A binder at this site has to grip a mostly helical surface where acidic, basic and amide side chains are interspersed with a few aromatic and aliphatic ones. Polar groups that give up water need new partners, and the greasy patches between them need a close fit. The target is a HEPN AbiU2-like domain-containing protein from Gammaproteobacteria, possibly just one domain of it, and the binder is a nanobody.

Target: MAKHMLSGSNQKRYFARFYLEAIENMEHDESVINRKALLAAHRESCLFHLVGAYRCFIWEVANTYDEPYDGSTSLGEFLQQASDRGKSISELQRVYQLESNQGSWLNDMIRVWQQINQVNPQANSTPKEAVNLNAIEVRVMTDIDEFAQLHDWYNNLSNMIDEIRQLLSEW

Starting nanobody: QVQLQESGGGLVQPGGSLRLSCAASGDTSDIFAVGWYRQSPGKQRELVATIGSKGGAYHVYSVKGRFTISRENAKNAWYLQMNSLKPEDTGVYYCHASLYDLGSSWGQGTQVTVSS

Predicted starting complex, target first:
Amino acid sequence: MAKHMLSGSNQKRYFARFYLEAIENMEHDESVINRKALLAAHRESCLFHLVGAYRCFIWEVANTYDEPYDGSTSLGEFLQQASDRGKSISELQRVYQLESNQGSWLNDMIRVWQQINQVNPQANSTPKEAVNLNAIEVRVMTDIDEFAQLHDWYNNLSNMIDEIRQLLSEW
Amino acid sequence: QVQLQESGGGLVQPGGSLRLSCAASGDTSDIFAVGWYRQSPGKQRELVATIGSKGGAYHVYSVKGRFTISRENAKNAWYLQMNSLKPEDTGVYYCHASLYDLGSSWGQGTQVTVSS
């Protein structure tokens, strides 16, 4: 068994895939009762596991550098703390740049996840024109099918994980 | 291990059609889903369409009604039929396979150019 098959990041990706398959089965099945609500719940669960896989992977990379990441701080705060201790984690600096780049898949994924976890549902209906430039989430929801969006995030996350693992294994 | 080979790209005038093909070899029963992505000059690679293991096909809004993803299980092949092509469809098109073992595979890409 490959060493990464038992990692927390791999487990979360495996869980996300289960939900992708469940969404595909359900989305075209008109016999499913409350299908719209069940799809929404499954989409949120899939996204939860994708973000979980991402956070577990940050831990995996940080652990290679003997830096204590526990998910209690933002990636930017963690990287600043590591830098203050004299550690430069170039792989995570690249990830952080991607996460911060508006329009990137990672920025979009994290913003949608944050919006879904808001306790005030009226924040999702804030007038887009007046004050809030969170139109990215609205644009993502109107520009792409929710299954296709989740599958795209799954693919991009998987590619990022594989690329960085390859770089780290060459040490 | 899965290898992917794209074909079918080329130069076409606006309003024209192309059909891209993606042939898979190797452990093809391990393929969970296939997607077509494109990368336009100066832009990030973006999803165009995806098809799951049960044949559910999904297309991004900008190509819906013009592009159709499909698969032919007997040949381990996937297709992207592109109709009513526009200059903004220009780019390198990549086939991507998601695998049940959490791996993935990319093809080398095929150039599509739509010029007026």
């Amino acid at each position: 068994m490959a060493k990464h098959m038992l990692s927390g990041s791999n487990q979360k990706r495996y869980f996300a895939r289960f939900y992708l398959e469940a969404i595909e089965n359900m989305e075209h099945d008109e016999s499913v009762i409350n299908r719209k609500a069940l799809l929404a719940a499954h989409r949120e669960s899939c996204l939860f596991h994708l973000v979980g896989a991402y956070r577990c992977f940050i831990w995996e990379v940080a652990n290679t550098y003997d830096e204590p990441y526990d998910g209690s701080t933002s990636l930017g705060e963690f990287l600043q703390q590591a830098s203050d201790r004299g550690k430069s984690i170039s792989e995570l600096q690249r990830v952080y740049q991607l996460e911060s780049n508006q329009g990137s898949w990672l920025n979009d994924m994290i913003r949608v996840w944050q919006q879904i976890n808001q306790v005030n549902p009226q924040a999702n209906s804030t007038p887009k024109e007046a004050v809030n430039l969170n139109a990215i989430e609205v644009r993502v929801m109107t520009d792409i099918d929710e299954f296709a969006q989740l599958h795209d995030w799954y693919n991009n996350l998987s590619n990022m994980i594989d690329e960085i693992r390859q770089l780290l294994s060459e040490w | 291990q899965v290898q992917l080979q794209e074909s079918g790209g080329g130069l076409v005038q606006p309003g024209g059609s192309l059909r891209l093909s993606c042939a898979a070899s190797g452990d093809t029963s391990d393929i969970f889903a296939v997607g077509w992505y494109r990368q336009s000059p100066g832009k990030q690679r973006e999803l165009v369409a995806t098809i799951g293991s049960k044949g559910g096909a999904y297309h991004v809004y900008s190509v819906k009604g013009r592009f159709t993803i499909s698969r032919e299980n007997a040949k381990n092949a996937w297709y992207l039929q592109m109709n009513s092509l526009k200059p903004e469809d220009t780019g390198v098109y990549y086939c991507h396979a998601s695998l049940y073992d959490l791996g993935s595979s990319w093809g080398q890409g095929t150039q599509v150019t739509v010029s007026s």

Every structure and binding effect here is a computed prediction, presumably a reasonable guess, and none has been measured. Numbering is sequential along each chain, not an antibody scheme. Each variant edits the incumbent, the best nanobody so far, and is compared with it.

## Variant 1: positions 100 and 101

Together, p.Tyr100Trp and p.Asp101Val in CDR3 are predicted to diminish binding sharply. In the incumbent, Tyr100 rests against target Arg17 and hydrogen-bonds to it through the backbone, while Asp101 only grazes it. The variant has no reliable pose, so the larger ring and the lost charge cannot be judged separately.

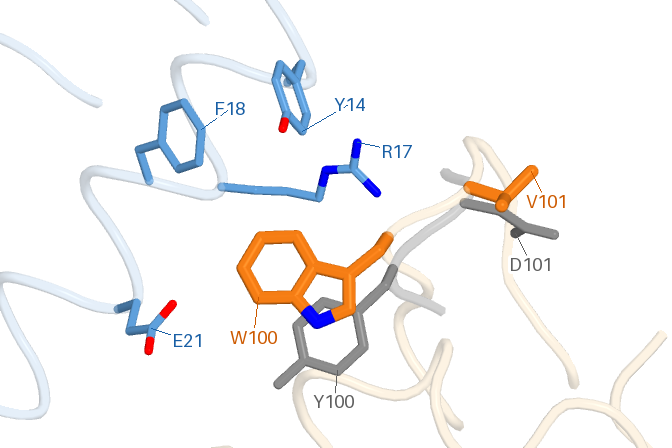
Edits p.Tyr100Trp and p.Asp101Val with target Tyr14, Arg17, Phe18 and Glu21, showing old side chains in gray, new ones in orange and target residues in blue. Dashes in these pictures mark polar contacts in a single prediction; only those that persist from model to model count as bonds in the text.

## Variant 2: positions 33 and 55

Combining p.Ala33Ser in CDR1 with p.Gly55Ile in CDR2 is predicted to diminish binding greatly. Ala33 sits against target His151, and Gly55 brushes target Glu24. No dependable complex emerges. A branched isoleucine might strain a loop that relies on glycine, but neither edit is tested alone.

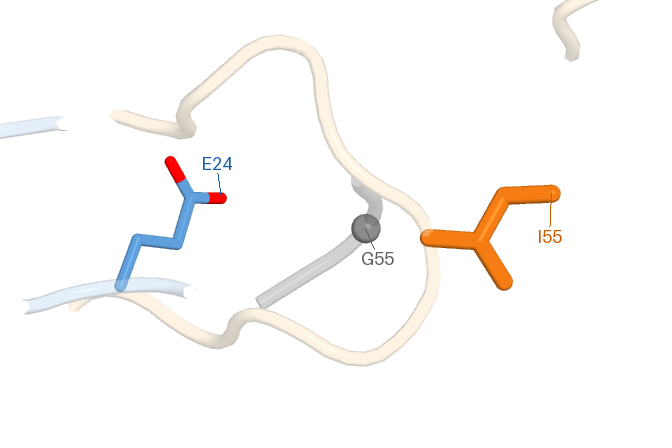
Edit p.Gly55Ile with target Glu24.

## Variant 3: position 32

A steep loss of predicted binding follows p.Phe32Asp in CDR1. The phenyl ring lies among target Arg17, Leu20, Glu21 and His151. Aspartate yields no trustworthy pose, plausibly because it removes that broad nonpolar contact and brings negative charge near Glu21.

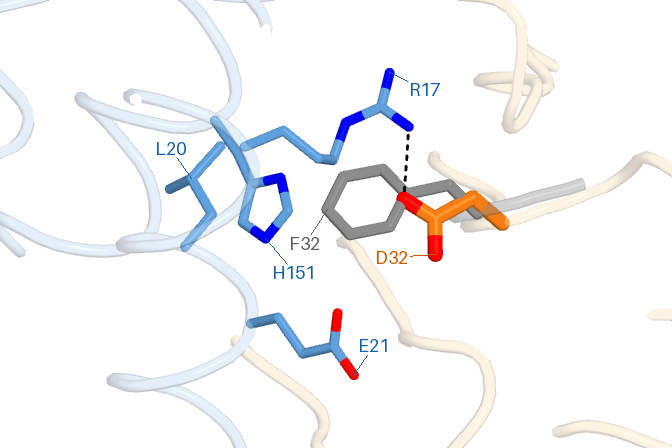
Edit p.Phe32Asp with target Arg17, Leu20, Glu21 and His151.

## Variant 4: positions 32 and 58

The pair p.Phe32Tyr and p.Tyr58Trp is predicted to diminish binding. Tyr32 keeps target Arg17 and Glu21 but loses Leu20 and His151. In CDR2, Trp58 still meets target Phe147 and reaches Glu24, Ile144 and Ala148, but gives up tyrosine's hydrogen bond to Glu27. Binder Tyr100 also stops leaning on Arg17. Either edit could be responsible.

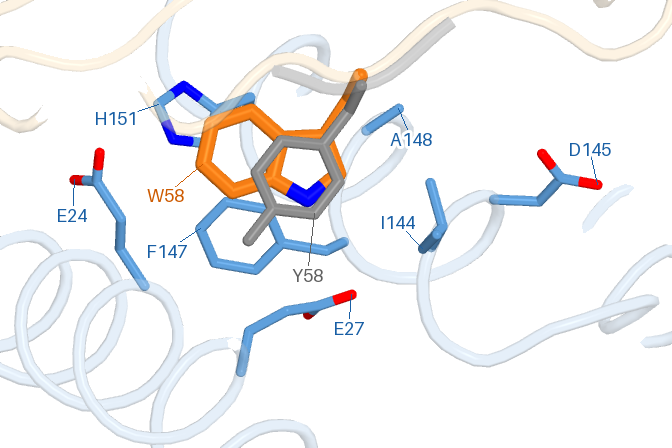
Edit p.Tyr58Trp with target residues including Glu24, Glu27, Ile144, Phe147 and Ala148.

## Variant 5: position 102

In CDR3, p.Leu102Arg is predicted to diminish binding severely. Leucine nestles against target Asn10, Arg13 and Tyr14, with a backbone hydrogen bond to Arg13. The arginine variant cannot be placed with confidence. A long cation probably suits this spot poorly, given the neighboring Arg13.

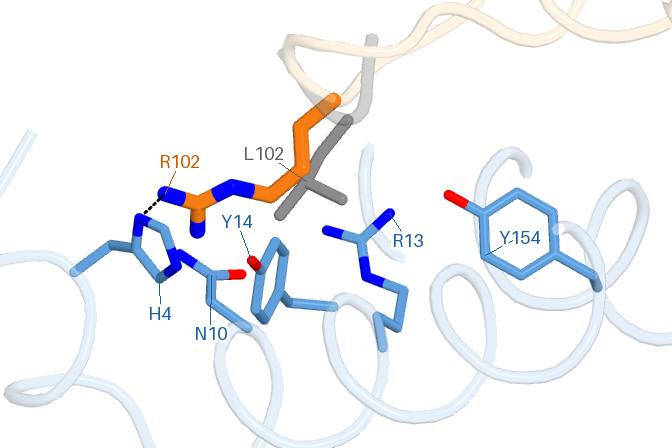
Edit p.Leu102Arg with target residues including Asn10, Arg13 and Tyr14.

## Variant 6: positions 54 and 101

With p.Lys54Arg and p.Asp101Ser, predicted binding is essentially unchanged, and the incumbent stays. In CDR2, Arg54 keeps lysine's backbone hydrogen bond to target Glu24 and its contacts with Glu24 and Asn25. It adds a salt bridge to Glu21 and a hydrogen bond to Asn25. Ser101, like aspartate, only skims target Arg17. The extra polar bonds bring no net gain, perhaps because they merely replace bonds to water.

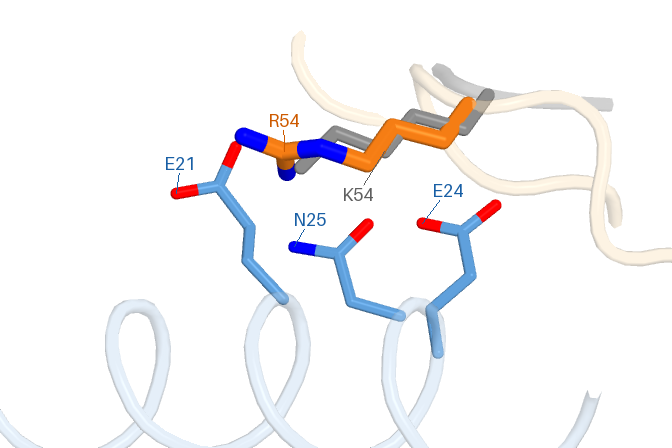
Edit p.Lys54Arg with target Glu21, Glu24 and Asn25.

## Variant 7: positions 58 and 98

Pairing p.Tyr58Trp with p.Ser98Asp is predicted to diminish binding heavily. Tyr58 hydrogen-bonds to target Glu27, and Ser98 in CDR3 to target His151 and Asn155. No credible pose remains. Trp58 still allowed one in variant 4, which casts suspicion on the new charge at 98 without isolating it.

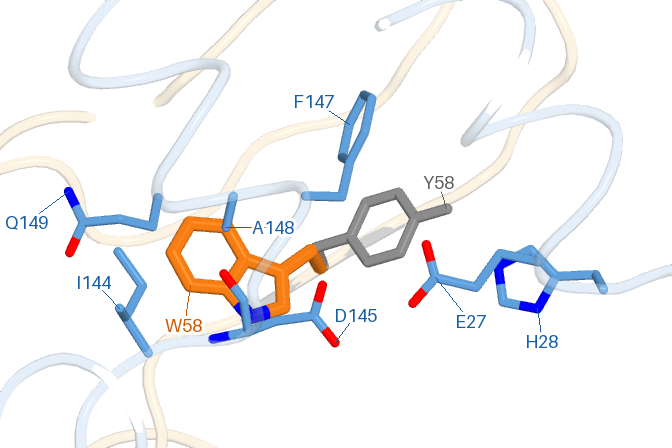
Edit p.Tyr58Trp, with the variant laid onto the earlier design's pose, near target residues including Glu27, His28, Ile144 and Phe147.

## Variant 8: position 53

On its own, p.Ser53Phe in CDR2 is predicted to diminish binding. Serine has only glancing contact with target Glu24, and phenylalanine merely skirts Glu21, Glu24 and Asn25. The ring seems to find no nonpolar surface to bury in this polar patch.

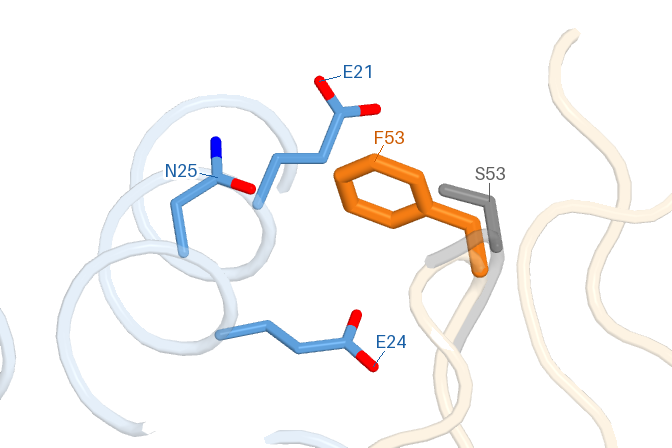
Edit p.Ser53Phe with target Glu21, Glu24 and Asn25.

## Variant 9: position 32

The edit p.Phe32Leu is predicted to diminish binding drastically, and it leaves the pose unresolved. Leucine is hydrophobic too, so greasiness alone appears insufficient. Spanning target Arg17, Leu20, Glu21 and His151 may take a broad, flat ring.

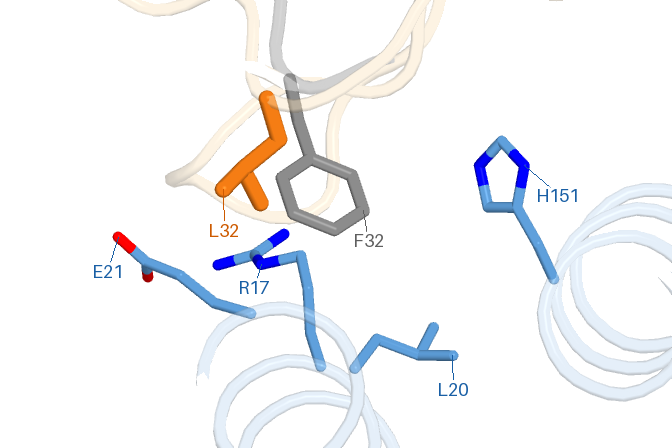
Edit p.Phe32Leu with target Arg17, Leu20, Glu21 and His151.

## Variant 10: positions 33 and 58

Predicted binding falls steeply with p.Ala33Arg and p.Tyr58Phe. Arginine may crowd target His151 where alanine fits, and phenylalanine lacks the hydroxyl that can bond to target Glu27. With two edits and no convincing pose, the cause stays open.

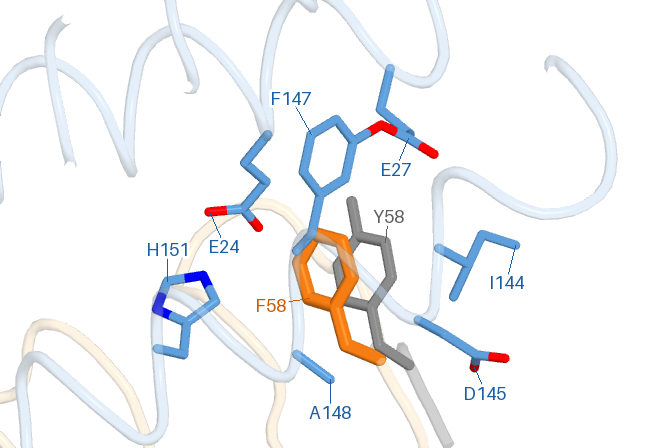
Edit p.Tyr58Phe with target residues including Glu24, Glu27, Phe147 and His151.

## Variant 11: position 54

Here p.Lys54Gly is predicted to diminish binding, and the pose becomes uncertain. Glycine could still make the backbone hydrogen bond to target Glu24, but it has no side chain to lay across Glu24 and Asn25. Losing a cation beside an acidic patch and loosening the loop may both matter.

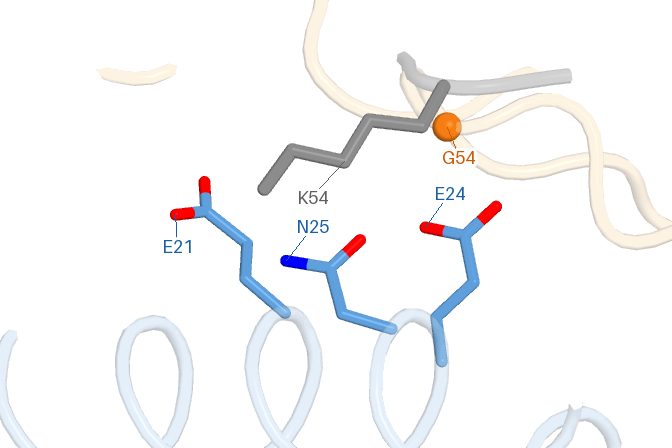
Edit p.Lys54Gly with target Glu21, Glu24 and Asn25.

## Variant 12: position 100

In CDR3, p.Tyr100Arg is predicted to boost binding, and this variant becomes the incumbent. Arg100 retains tyrosine's contact and backbone hydrogen bond with target Arg17 and adds a salt bridge to target Glu21, which plausibly outweighs the like charge of Arg17 nearby. Elsewhere, binder Ser53 gains a backbone hydrogen bond to Glu24, while Leu102 loses its own to Arg13.

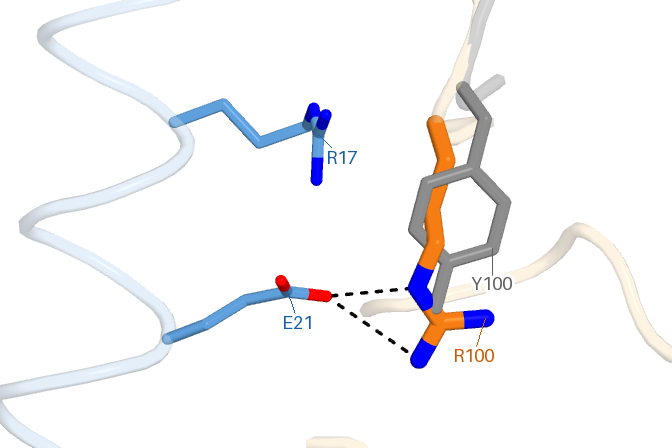
Edit p.Tyr100Arg with target Arg17 and Glu21.

## Variant 13: positions 54 and 98

Together, p.Lys54Gly and p.Ser98Val are predicted to diminish binding sharply, with no settled pose. Glycine again removes the side chain lying on target Glu24, and valine cannot reproduce serine's hydrogen bonds to target His151 and Asn155. Gly54 alone cost less on the previous incumbent, hinting that Val98 adds to the damage.

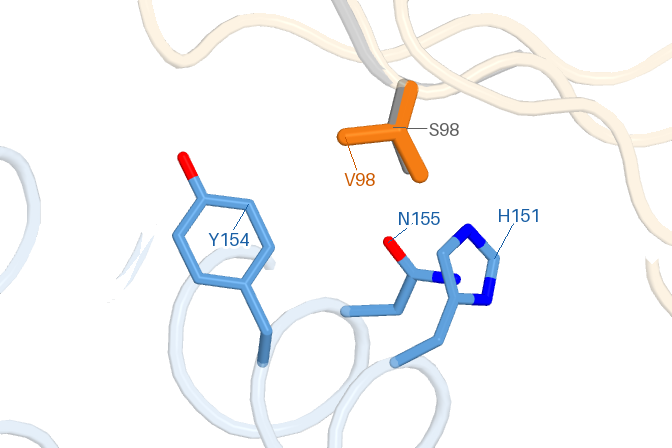
Edit p.Ser98Val with target His151, Tyr154 and Asn155.

## Variant 14: position 56

The CDR2 edit p.Gly56Tyr is predicted to boost binding and is carried forward. Glycine offers only a backbone hydrogen bond to target Glu24. Tyrosine keeps it and lays a ring against Glu24 and His28, while binder Tyr58 also settles onto Glu24. The added buried surface is a likely source of the gain.

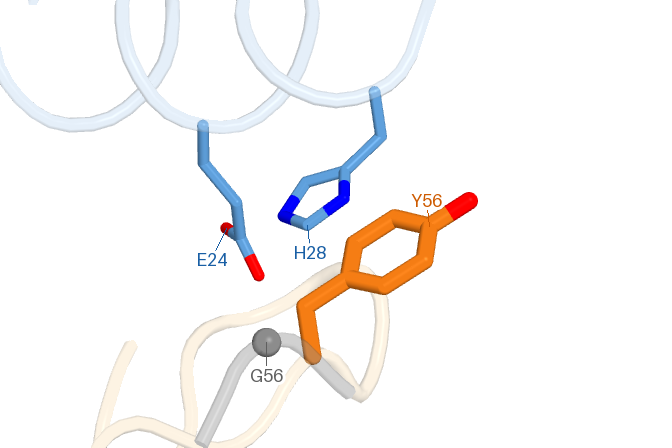
Edit p.Gly56Tyr with target Glu24 and His28.

## Variant 15: positions 53 and 56

Combining p.Ser53Arg with the reversion p.Tyr56Gly is predicted to diminish binding greatly. Both positions keep their backbone hydrogen bonds to target Glu24, but the ring's contacts with Glu24 and His28 vanish, and Arg53 forms no salt bridge. Among other shifts, binder Arg100 loses its bridge to Glu21. Removing the ring probably contributes, though its share is unknown.

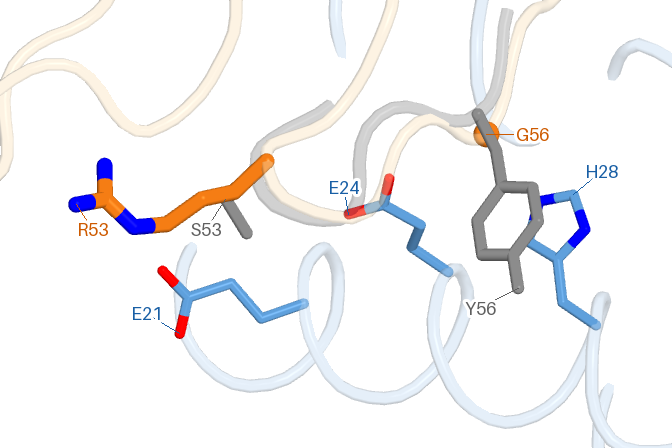
Edits p.Tyr56Gly and p.Ser53Arg with target Glu21, Glu24 and His28.

## Variant 16: position 56

A large drop in predicted binding comes with p.Tyr56Ser. Serine keeps the backbone bond and contact with target Glu24, but trades the ring's contact with His28 for a hydrogen bond. Binder Lys54 slips off Asn25, and Tyr58 leaves Glu24 while gaining Ala148. A small polar group apparently cannot replace the ring's surface.

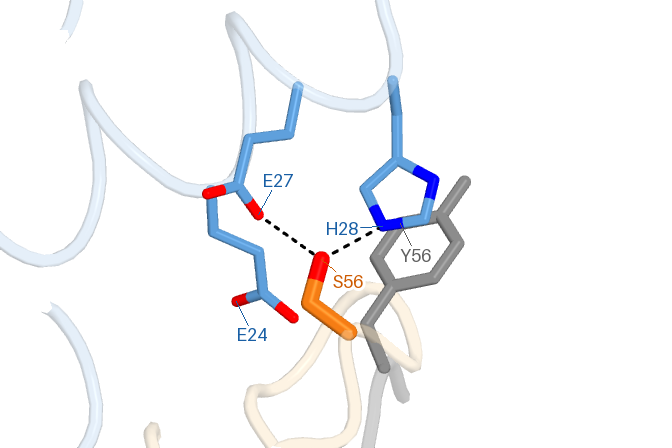
Edit p.Tyr56Ser with target Glu24, Glu27 and His28.

## Variant 17: positions 32 and 33

In CDR1, p.Phe32Trp with p.Ala33Ser is predicted to boost binding, and both edits are kept. Phe32 by now contacts target Arg17, Glu21 and Tyr154. Tryptophan covers these plus Leu20 and His151, and hydrogen-bonds to Glu21. Ser33 turns alanine's simple contact with His151 into a hydrogen bond.

Binder Lys54 gains a salt bridge to Glu21 and Leu99 a backbone hydrogen bond to Arg17, while Thr50 lets go of Phe147, Ala148 and His151. Neither edit can be credited alone, but Ser33 is evidently tolerated here, which points toward Ile55 as the trouble in variant 2.

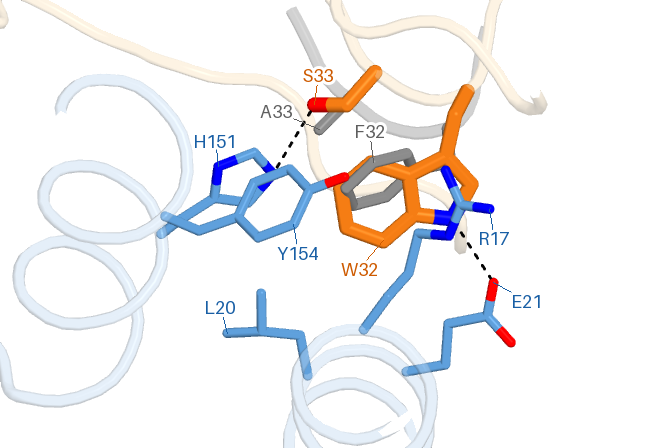
Edits p.Phe32Trp and p.Ala33Ser with target Arg17, Leu20, Glu21, His151 and Tyr154.

## What the target wants

The best design overall carries p.Phe32Trp, p.Ala33Ser, p.Gly56Tyr and p.Tyr100Arg. Its interface is confidently modelled, and it is predicted to bind far better than the starting nanobody.

Final nanobody: QVQLQESGGGLVQPGGSLRLSCAASGDTSDIWSVGWYRQSPGKQRELVATIGSKGYAYHVYSVKGRFTISRENAKNAWYLQMNSLKPEDTGVYYCHASLRDLGSSWGQGTQVTVSS

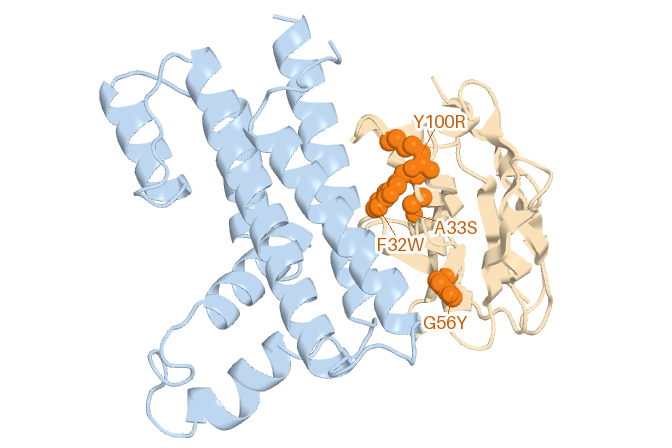
The final complex, with the target pale blue, the binder pale orange and side chains that differ from the start as orange spheres.

The predictions favor aromatic rings at the binder's main contacts: tryptophan at 32 across target Arg17, Leu20, Glu21, His151 and Tyr154, and tyrosine at 56 against Glu24 and His28. They also favor Leu102 beside target Asn10, Arg13 and Tyr14. Tyr58, bonded to target Glu27, appears worth keeping, although it is never edited alone.

Positive charge near target Glu21 is favored at 54, where lysine or arginine seems to serve, and at 100, although Arg100's salt bridge is absent from the final model. Small hydroxyl side chains suit 33 and 98, facing target His151 and Asn155. Untested framework contacts complete the interface, including Tyr37 with target Asp152 and Asn155, and Tyr61 with target Asp143.

The predictions disfavor aspartate or leucine at 32, phenylalanine at 53, glycine at 54, small residues at 56 and arginine at 102. Evidence against Arg33, Arg53, Ile55, Asp98 and Val98 comes only from paired edits and is less certain.